Designing an antibody Fv against a Myxococcota Rieske protein

The target was a Rieske 2Fe-2S domain-containing protein from Myxococcota, or possibly one domain of it: MALRVRVCSRLDVQAGALKAFDVTGVTWPVLVTVVDGEVVAVPGVCPHEDVGLATARLDRGELTCPGHGYVFDLRDGKCAHDPTLLLRRYPVTIVGGEIYVDLL

The starting Fv: VH: EVQLQQSGAELVRPGASVKLSCTASGFTFTKYEIHWVKQRPEQGLEWIGRIIPDNGDTEYDPSFQGKATITADTSSNTAYLELSSLTSEDTAVYYCTRRKGNTISDLAYWGQGTSVTVSS VL: DIQMTQSPASLSASVGETVTITCRASGNVYNWLAWYQQKQGKSPQLLVYNADNLKDGVPSRFSGSGSGTQYSLKINSLQPEDFGSYYCQHVDSSGRYTFGGGTKLEVK

Folding the sequences together gives this model.
Amino acid sequence: MALRVRVCSRLDVQAGALKAFDVTGVTWPVLVTVVDGEVVAVPGVCPHEDVGLATARLDRGELTCPGHGYVFDLRDGKCAHDPTLLLRRYPVTIVGGEIYVDLL
Amino acid sequence: EVQLQQSGAELVRPGASVKLSCTASGFTFTKYEIHWVKQRPEQGLEWIGRIIPDNGDTEYDPSFQGKATITADTSSNTAYLELSSLTSEDTAVYYCTRRKGNTISDLAYWGQGTSVTVSS
Amino acid sequence: DIQMTQSPASLSASVGETVTITCRASGNVYNWLAWYQQKQGKSPQLLVYNADNLKDGVPSRFSGSGSGTQYSLKINSLQPEDFGSYYCQHVDSSGRYTFGGGTKLEVK
Repeated sequence: MALRVRVCSRLDVQAGALKAFDVTGVTWPVLVTVVDGEVVAVPGVCPHEDVGLATARLDRGELTCPGHGYVFDLRDGKCAHDPTLLLRRYPVTIVGGEIYVDLL
Repeated sequence: EVQLQQSGAELVRPGASVKLSCTASGFTFTKYEIHWVKQRPEQGLEWIGRIIPDNGDTEYDPSFQGKATITADTSSNTAYLELSSLTSEDTAVYYCTRRKGNTISDLAYWGQGTSVTVSS
Repeated sequence: DIQMTQSPASLSASVGETVTITCRASGNVYNWLAWYQQKQGKSPQLLVYNADNLKDGVPSRFSGSGSGTQYSLKINSLQPEDFGSYYCQHVDSSGRYTFGGGTKLEVK
């Protein structure tokens, strides 16, 4: 069962800016940005280790984990350093000025 | 492929109502707003409003409140635009349209348009 | 409400020329702006979204730029198929869409 939750307004997101939003009942924040004109949402935790990504460096669609410096391409979630790692991208729905994600 | 197939041309009398349809295919109908846009002859584009098919929620430009009613039927993947109390100012082509995807600022997929002519 | 002033309203140009169409907003639109081409008798076609992102399949001679209240569509080296009408469009925080008045690009 998909759980669709409101995360933020479309005014809260801009290209090159990574923002974290707390969602009730979810341990890690949902991170939201715009990459190549599209809204992307990811879990606020690195898939390598349980390191928070809210303070990660975002540069031209690539997210650098503050832990071990693993780089994830937000266009597909793939890790530059380990082909077995994937940063899952939440399905996004934009409705009525609001950004929703599917958590499941 | 994403498609929005609109109903055929309408010739109607002043004071009547008309209901236009827009049938979606090639995407999950409940995941995207459906928008309606008006274009009078030799004039620009006017946004009428949109519907969220999943729950029926609507938003209208204030100039179309009381004129336009947008509905959707998720069992048939069809959105509707009803125009009431027709006048000559309602003579126009009406488009249904949808955003590209997870984009913020656009309308990327357009129906072919439905011509409505209001004449006495 | 944010008003969109598109200029020029009409423009004559020759094949091979470079043209620029502008759209001025009455307030900041945060790059939430798109450009459309409409040929006679056809539906509008999206060219640029989010101010400067070219839609796939649109020729690279088209480009969008701008920020804040001022945005432009540039067409380098006009081709015969580029003549038609162009519209800018903004989306506000409530999800309401507003189109500019349009620019008719005609062959000289």

Binder residues carry H: or L: for the heavy or light chain, and target residues have no prefix. Numbering is sequential along each chain, not an antibody scheme. Nothing was tested at the bench, and all structures and binding effects were computed.

The site comprised a helical patch at R10 and L11, a stretch from V34 to V39 containing acidic D36 and E38, and a strand from V92 to V95 that ran into a loop at G96 and G97. A2 and R4 lay alongside. In the starting model, CDR-H3 reached R10, E38, V39, V92 and I94, while CDR-H1 and CDR-H2 met G96 and V95. The light chain covered R10 and L11 and also touched D36 and G37.

1. Together, H:E33→Q in CDR-H1 and H:R99→I in CDR-H3 were predicted to be harmful. H:E33 had hydrogen-bonded to the backbone of G96, and H:R99 to that of I94, despite lying near the like charge of R10. The variant could not be placed reliably on the target, so its contacts were unknown, and neither edit could be blamed alone. The starting design remained the running best.

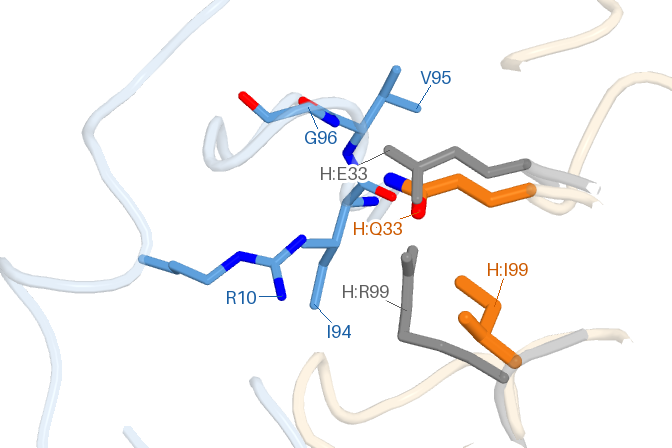
H:E33→Q and H:R99→I laid onto the earlier pose near R10, I94, V95 and G96, with old side chains gray, new ones orange and target residues blue. Only one of the repeated predictions is pictured each time, with dashes for its possible hydrogen bonds; the text goes by what most predictions agree on, which may be fewer bonds.

2. With L:S93→Y in CDR-L3, predicted affinity fell. The serine had rested against L11, and no dependable placement emerged for the tyrosine variant. A rigid aromatic ring may have been hard to accommodate beside the helix.

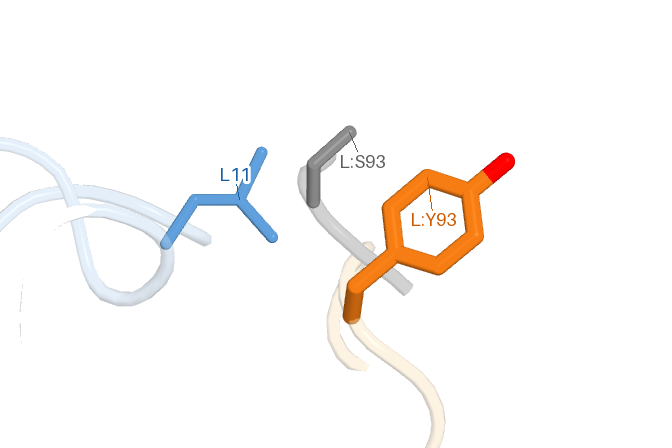
L:S93→Y beside L11.

3. The framework edit L:Y49→N was expected to reduce affinity. The tyrosine had lain against G37 and hydrogen-bonded to the backbone of D36. The new binding mode was uncertain, but asparagine was plausibly too short to reach this loop.

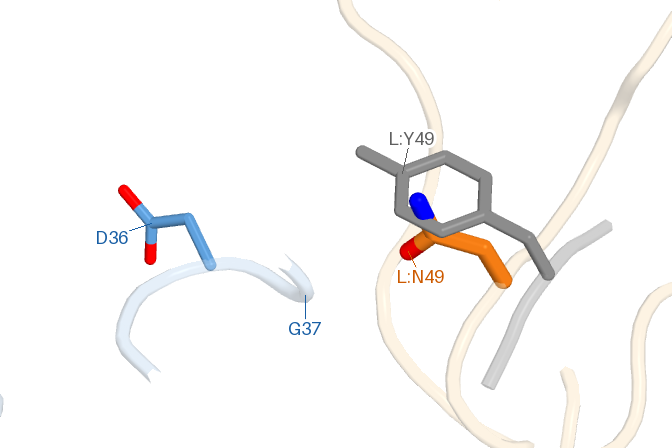
L:Y49→N with D36 and G37.

4. Pairing H:I104→L in CDR-H3 with L:S93→D gave a large predicted gain, and the variant became the running best. H:I104 had contacted R10 and V39, whereas leucine, which branches farther from the backbone, settled against hydrophobic V39 and I94. The backbone hydrogen bond from H:I104 to R10 disappeared, while L:D93 formed one in place of the serine's L11 contact. Elsewhere, H:G101 paired backbone to backbone with I94, H:Y32 met T93, and H:K31 formed a salt bridge with the target's D102, although L:Y30 left L11 and L:Y49 lost its bond to D36. Better seating along the strand may explain the gain, which belonged to the two edits jointly.

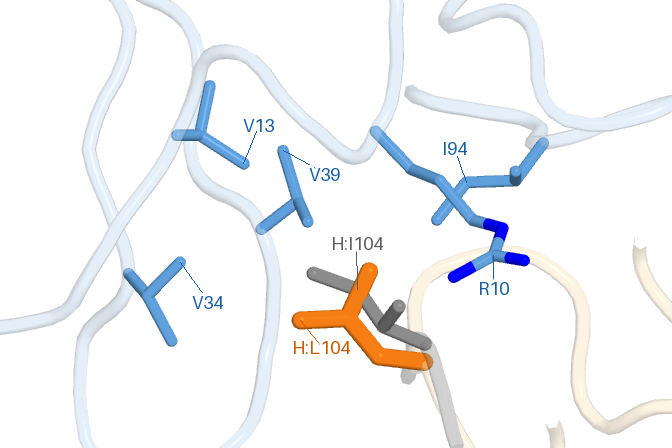
H:I104→L among R10, V13, V34, V39 and I94.

5. Predicted affinity was about level after L:Y49→R and the CDR-L2 edit L:N53→F, and neither was kept. Arginine preserved the G37 contact, bonded to the D36 backbone and made a salt bridge with E38. Phenylalanine stayed against D36 but could not replace the asparagine's hydrogen bond to the G37 backbone. Gains and losses may have cancelled.

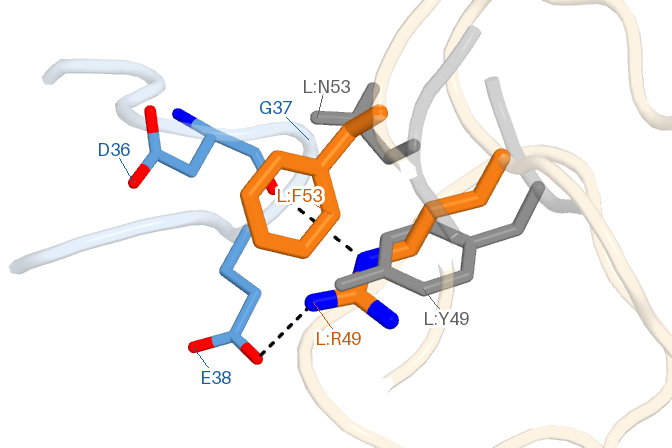
L:Y49→R and L:N53→F near D36, G37 and E38.

6. H:K31→F in CDR-H1 was predicted to be helpful and joined the running best. Lysine had touched R4 and paired with D102. Phenylalanine gave up that salt bridge, lay against both A2 and R4, and bonded to R4 through its backbone. A flat, neutral ring probably suited the arginine better than a second positive charge did. Meanwhile, H:L104 traded I94 for R10, and H:R99 lost its packing against I94.

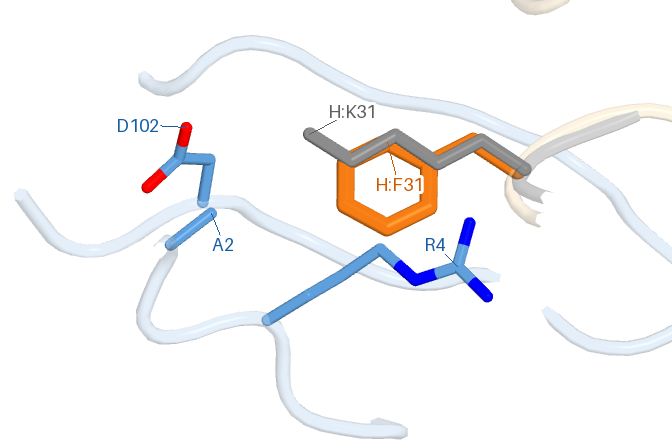
H:K31→F with A2, R4 and D102.

7. The neighbouring edits H:F31→P and H:Y32→F brought a predicted loss. Proline relinquished A2 and R4 and only grazed T93 and V95, while H:F32 kept little of the tyrosine's contact with T93. H:E33 also came away from V95, and L:Y49 lost a hydrogen bond to E38. CDR-H1 appeared to have loosened, though either edit could have caused that.

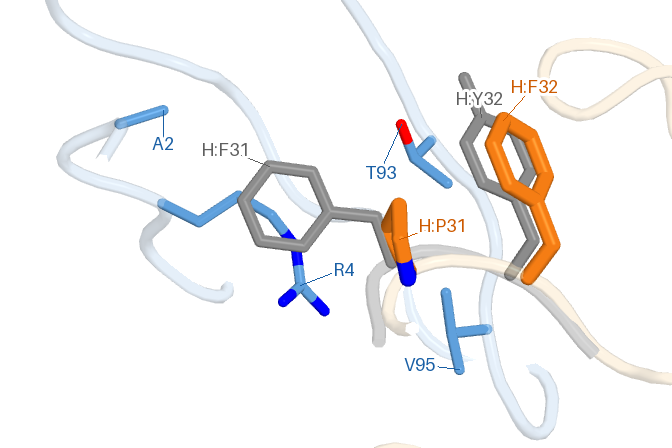
H:F31→P and H:Y32→F near A2, R4, T93 and V95.

8. Predicted affinity fell when H:F31→D was combined with L:N53→Y. Aspartate replaced the ring's contacts with a salt bridge to R4 and a contact with T93, and tyrosine sat more fully on D36 and G37 than asparagine had. H:I52 and H:R99 also gained contacts, but H:Y32 left T93, H:N102 left E38, and the backbone bond between H:G101 and I94 broke. The new charge pair apparently could not offset those losses.

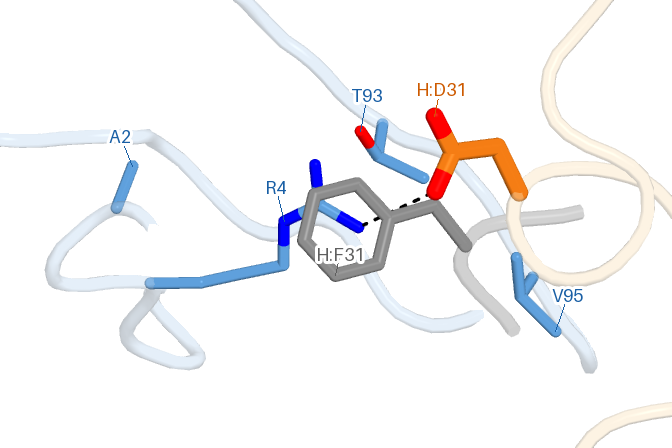
H:F31→D with A2, R4, T93 and V95.

9. A variant carrying H:T30→N in CDR-H1 and L:N53→R was expected to reduce affinity. Like the threonine, H:N30 merely brushed R4. L:R53 turned a marginal contact into a salt bridge with D36, and H:L104 regained I94, but L:Y49 came off G37. Exposed salt bridges often earn little because both partners must shed water, which may have applied here.

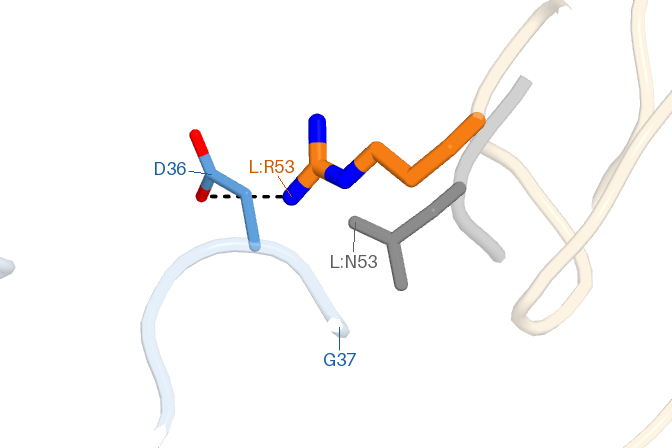
L:N53→R beside D36 and G37.

10. L:Y49→H was predicted to be harmless but no improvement, so tyrosine stayed. Histidine held the G37 contact without the hydrogen bond to E38. Set beside the asparagine and arginine variants, this suggested that covering the exposed backbone of G37 mattered more than any particular polar bond.

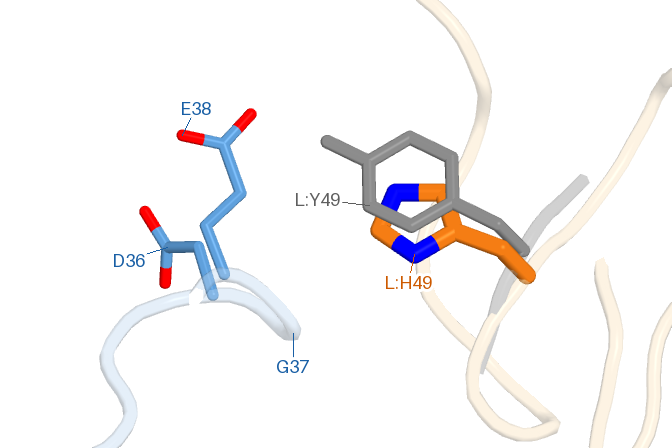
L:Y49→H near D36, G37 and E38.

11. H:N102→S in CDR-H3, made with L:D93→N, was predicted to be harmful. Both positions kept their backbone hydrogen bonds, to V39 and R10 respectively. However, the shorter serine no longer reached E38 or V92, and L:N93 lacked the contact that aspartate by then made with L11. Lost side-chain packing was a likely cause, even though H:K100 closed in on E38.

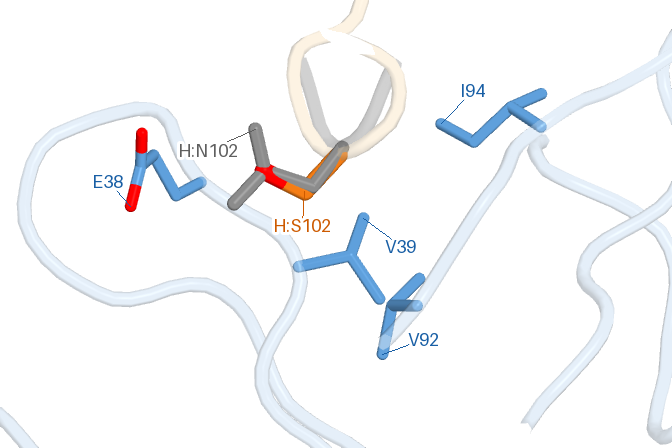
H:N102→S among E38, V39, V92 and I94.

12. H:T30→Q left predicted affinity essentially unchanged and was not adopted. Threonine had scarcely reached R4, and glutamine found no lasting partner. H:F31 lost its A2 contact and its backbone bond to R4 at no evident cost, suggesting that its value lay mainly in resting against R4.

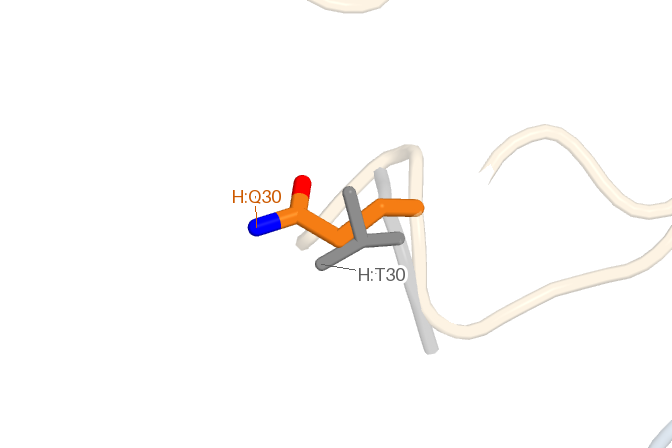
H:T30→Q, with no target residue close enough to be drawn.

13. With H:R99→A and the CDR-L1 edit L:Y30→N, predicted affinity rose, and both entered the running best. Alanine surrendered the arginine's hydrogen bond to the I94 backbone and made no stable contact of its own. Neither L:Y30 nor L:N30 engaged the target consistently, so the contacts did not explain the gain. Relief of the repulsion from R10 seen in the starting model was possible, but the edits were never separated.

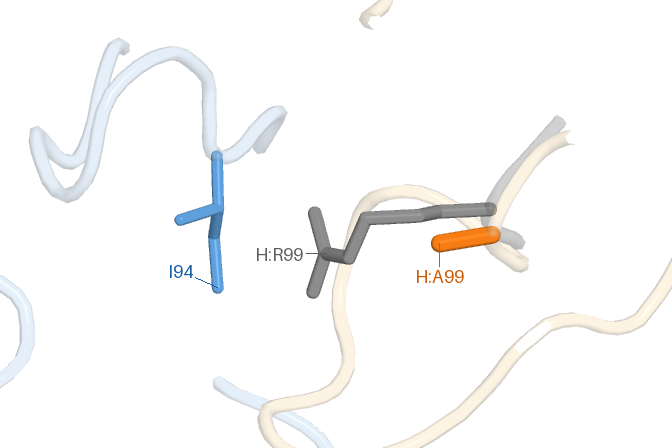
H:R99→A beside I94.

14. Two CDR-H3 edits, H:G101→A and H:T103→I, produced a predicted loss. Alanine retained the backbone pairing with I94, but isoleucine only skimmed G37, E38 and I94, whereas threonine had sat against E38. H:F31 lost A2, while new hydrogen bonds linked H:N102 to E38 and L:N50 to G37. A larger, nonpolar side chain may have suited the acidic E38 poorly, though losing glycine's flexibility could also have mattered.

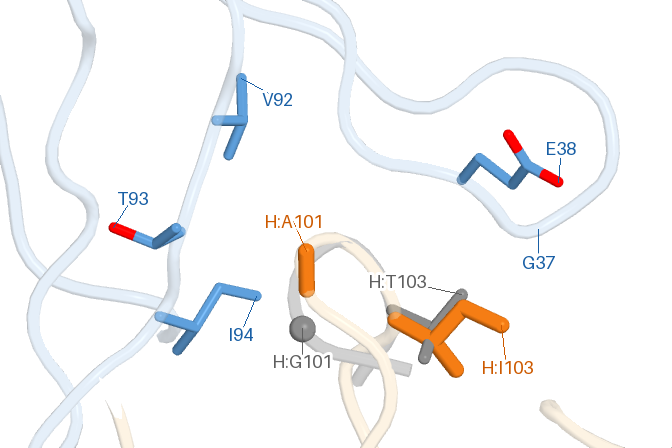
H:G101→A and H:T103→I with G37, E38, V92, T93 and I94.

15. The charge reversal L:D93→K was predicted to be neutral, and aspartate was retained. Lysine made the same backbone hydrogen bond to R10 and likewise leaned on L11. Charge therefore seemed unimportant at this position, even next to an arginine.

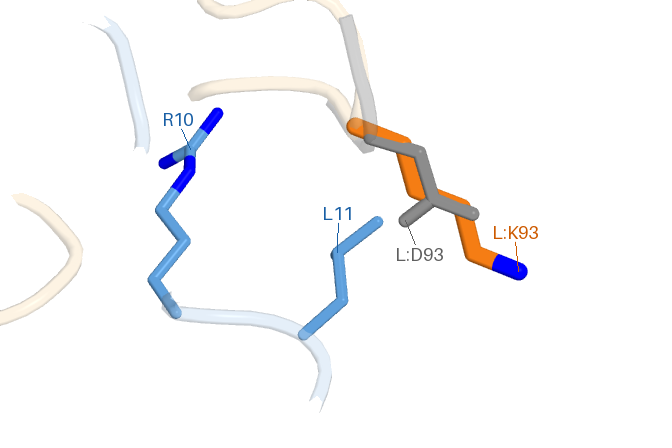
L:D93→K near R10 and L11.

16. Predicted affinity fell sharply with H:I52→W in CDR-H2 and H:T103→I. H:I52 had fitted against V95 and H:T103 against E38, but their replacements made only glancing contacts, tryptophan with I94 and isoleucine with G37 and E38. The Fv shifted on the target, separating L:N53 from D36 and breaking the bond from L:D93 to R10. The bulky indole may have forced the move, although H:T103→I had also been part of variant 14.

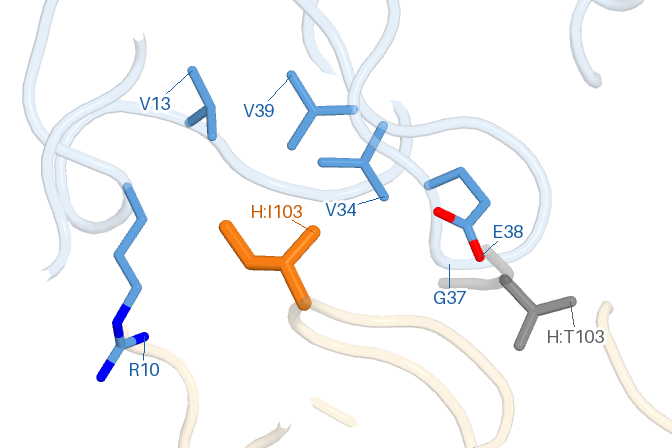
H:T103→I, with the old binder laid onto the new pose, near R10, V34, G37, E38 and V39.

17. H:F31→S with H:E33→V gave a large predicted loss. Serine bonded to R4 through its backbone but lacked the ring's packing against A2 and R4. Valine kept the glutamate's V95 contact, yet its side chain could not hydrogen-bond to G96. Across the interface, L:D92 and L:D93 lost their backbone bonds to R10 and L:N53 left D36. New bonds from H:N102 to E38 and from H:L104 to R10 evidently did not compensate.

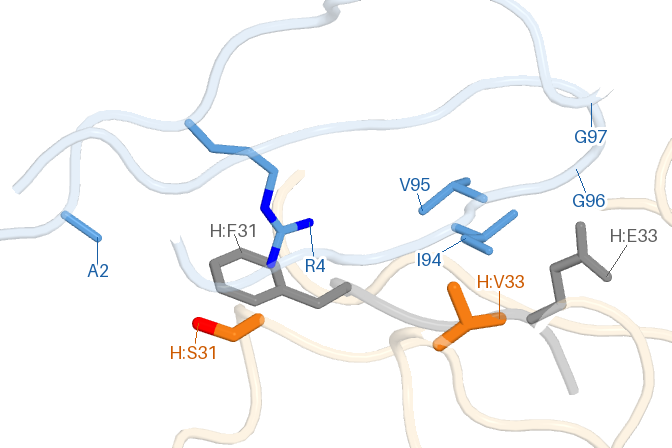
H:F31→S and H:E33→V with A2, R4, I94, V95, G96 and G97.

The overall best was variant 13, which carried H:K31→F, H:R99→A, H:I104→L, L:Y30→N and L:S93→D. Its interface was modelled with confidence, and its predicted gain over the start was large.

The final Fv: VH: EVQLQQSGAELVRPGASVKLSCTASGFTFTFYEIHWVKQRPEQGLEWIGRIIPDNGDTEYDPSFQGKATITADTSSNTAYLELSSLTSEDTAVYYCTRAKGNTLSDLAYWGQGTSVTVSS VL: DIQMTQSPASLSASVGETVTITCRASGNVNNWLAWYQQKQGKSPQLLVYNADNLKDGVPSRFSGSGSGTQYSLKINSLQPEDFGSYYCQHVDDSGRYTFGGGTKLEVK

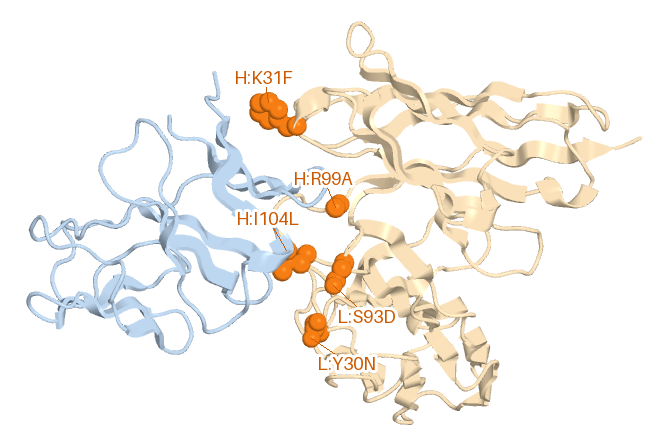
The final complex, with the target pale blue, the binder pale orange and side chains that differ from the start as orange spheres.

The predictions favored a binder that combined backbone hydrogen bonds with close side-chain packing. At the centre, H:G101 and H:N102 paired with the backbones of I94 and V39, aliphatic H:L104 lay against those same residues, and polar H:K100, H:N102 and H:T103 met E38. In CDR-H1, the preference was for an aromatic ring at H:31 against R4, the only gain traced to a single edit, supported by H:Y32 on T93 and H:E33 bonding to G96. Medium-sized H:I52 covered V95, and alanine at H:99 was favored over arginine, at least alongside L:N30.

On the light chain, L:W32 lay over R10 and L11, and the backbones of L:D92 and L:D93 held R10. Either charge served at L:93, while L:49 seemed to need a side chain large enough to reach G37. The predictions argued against tyrosine at L:93 and asparagine at L:49 and, from paired edits only, against enlarging H:I52, H:G101 or H:T103, shortening H:N102, or replacing H:F31 or H:E33. They gave little reason to chase extra salt bridges to R4, D36 or E38, since no variant that added one beat the running best.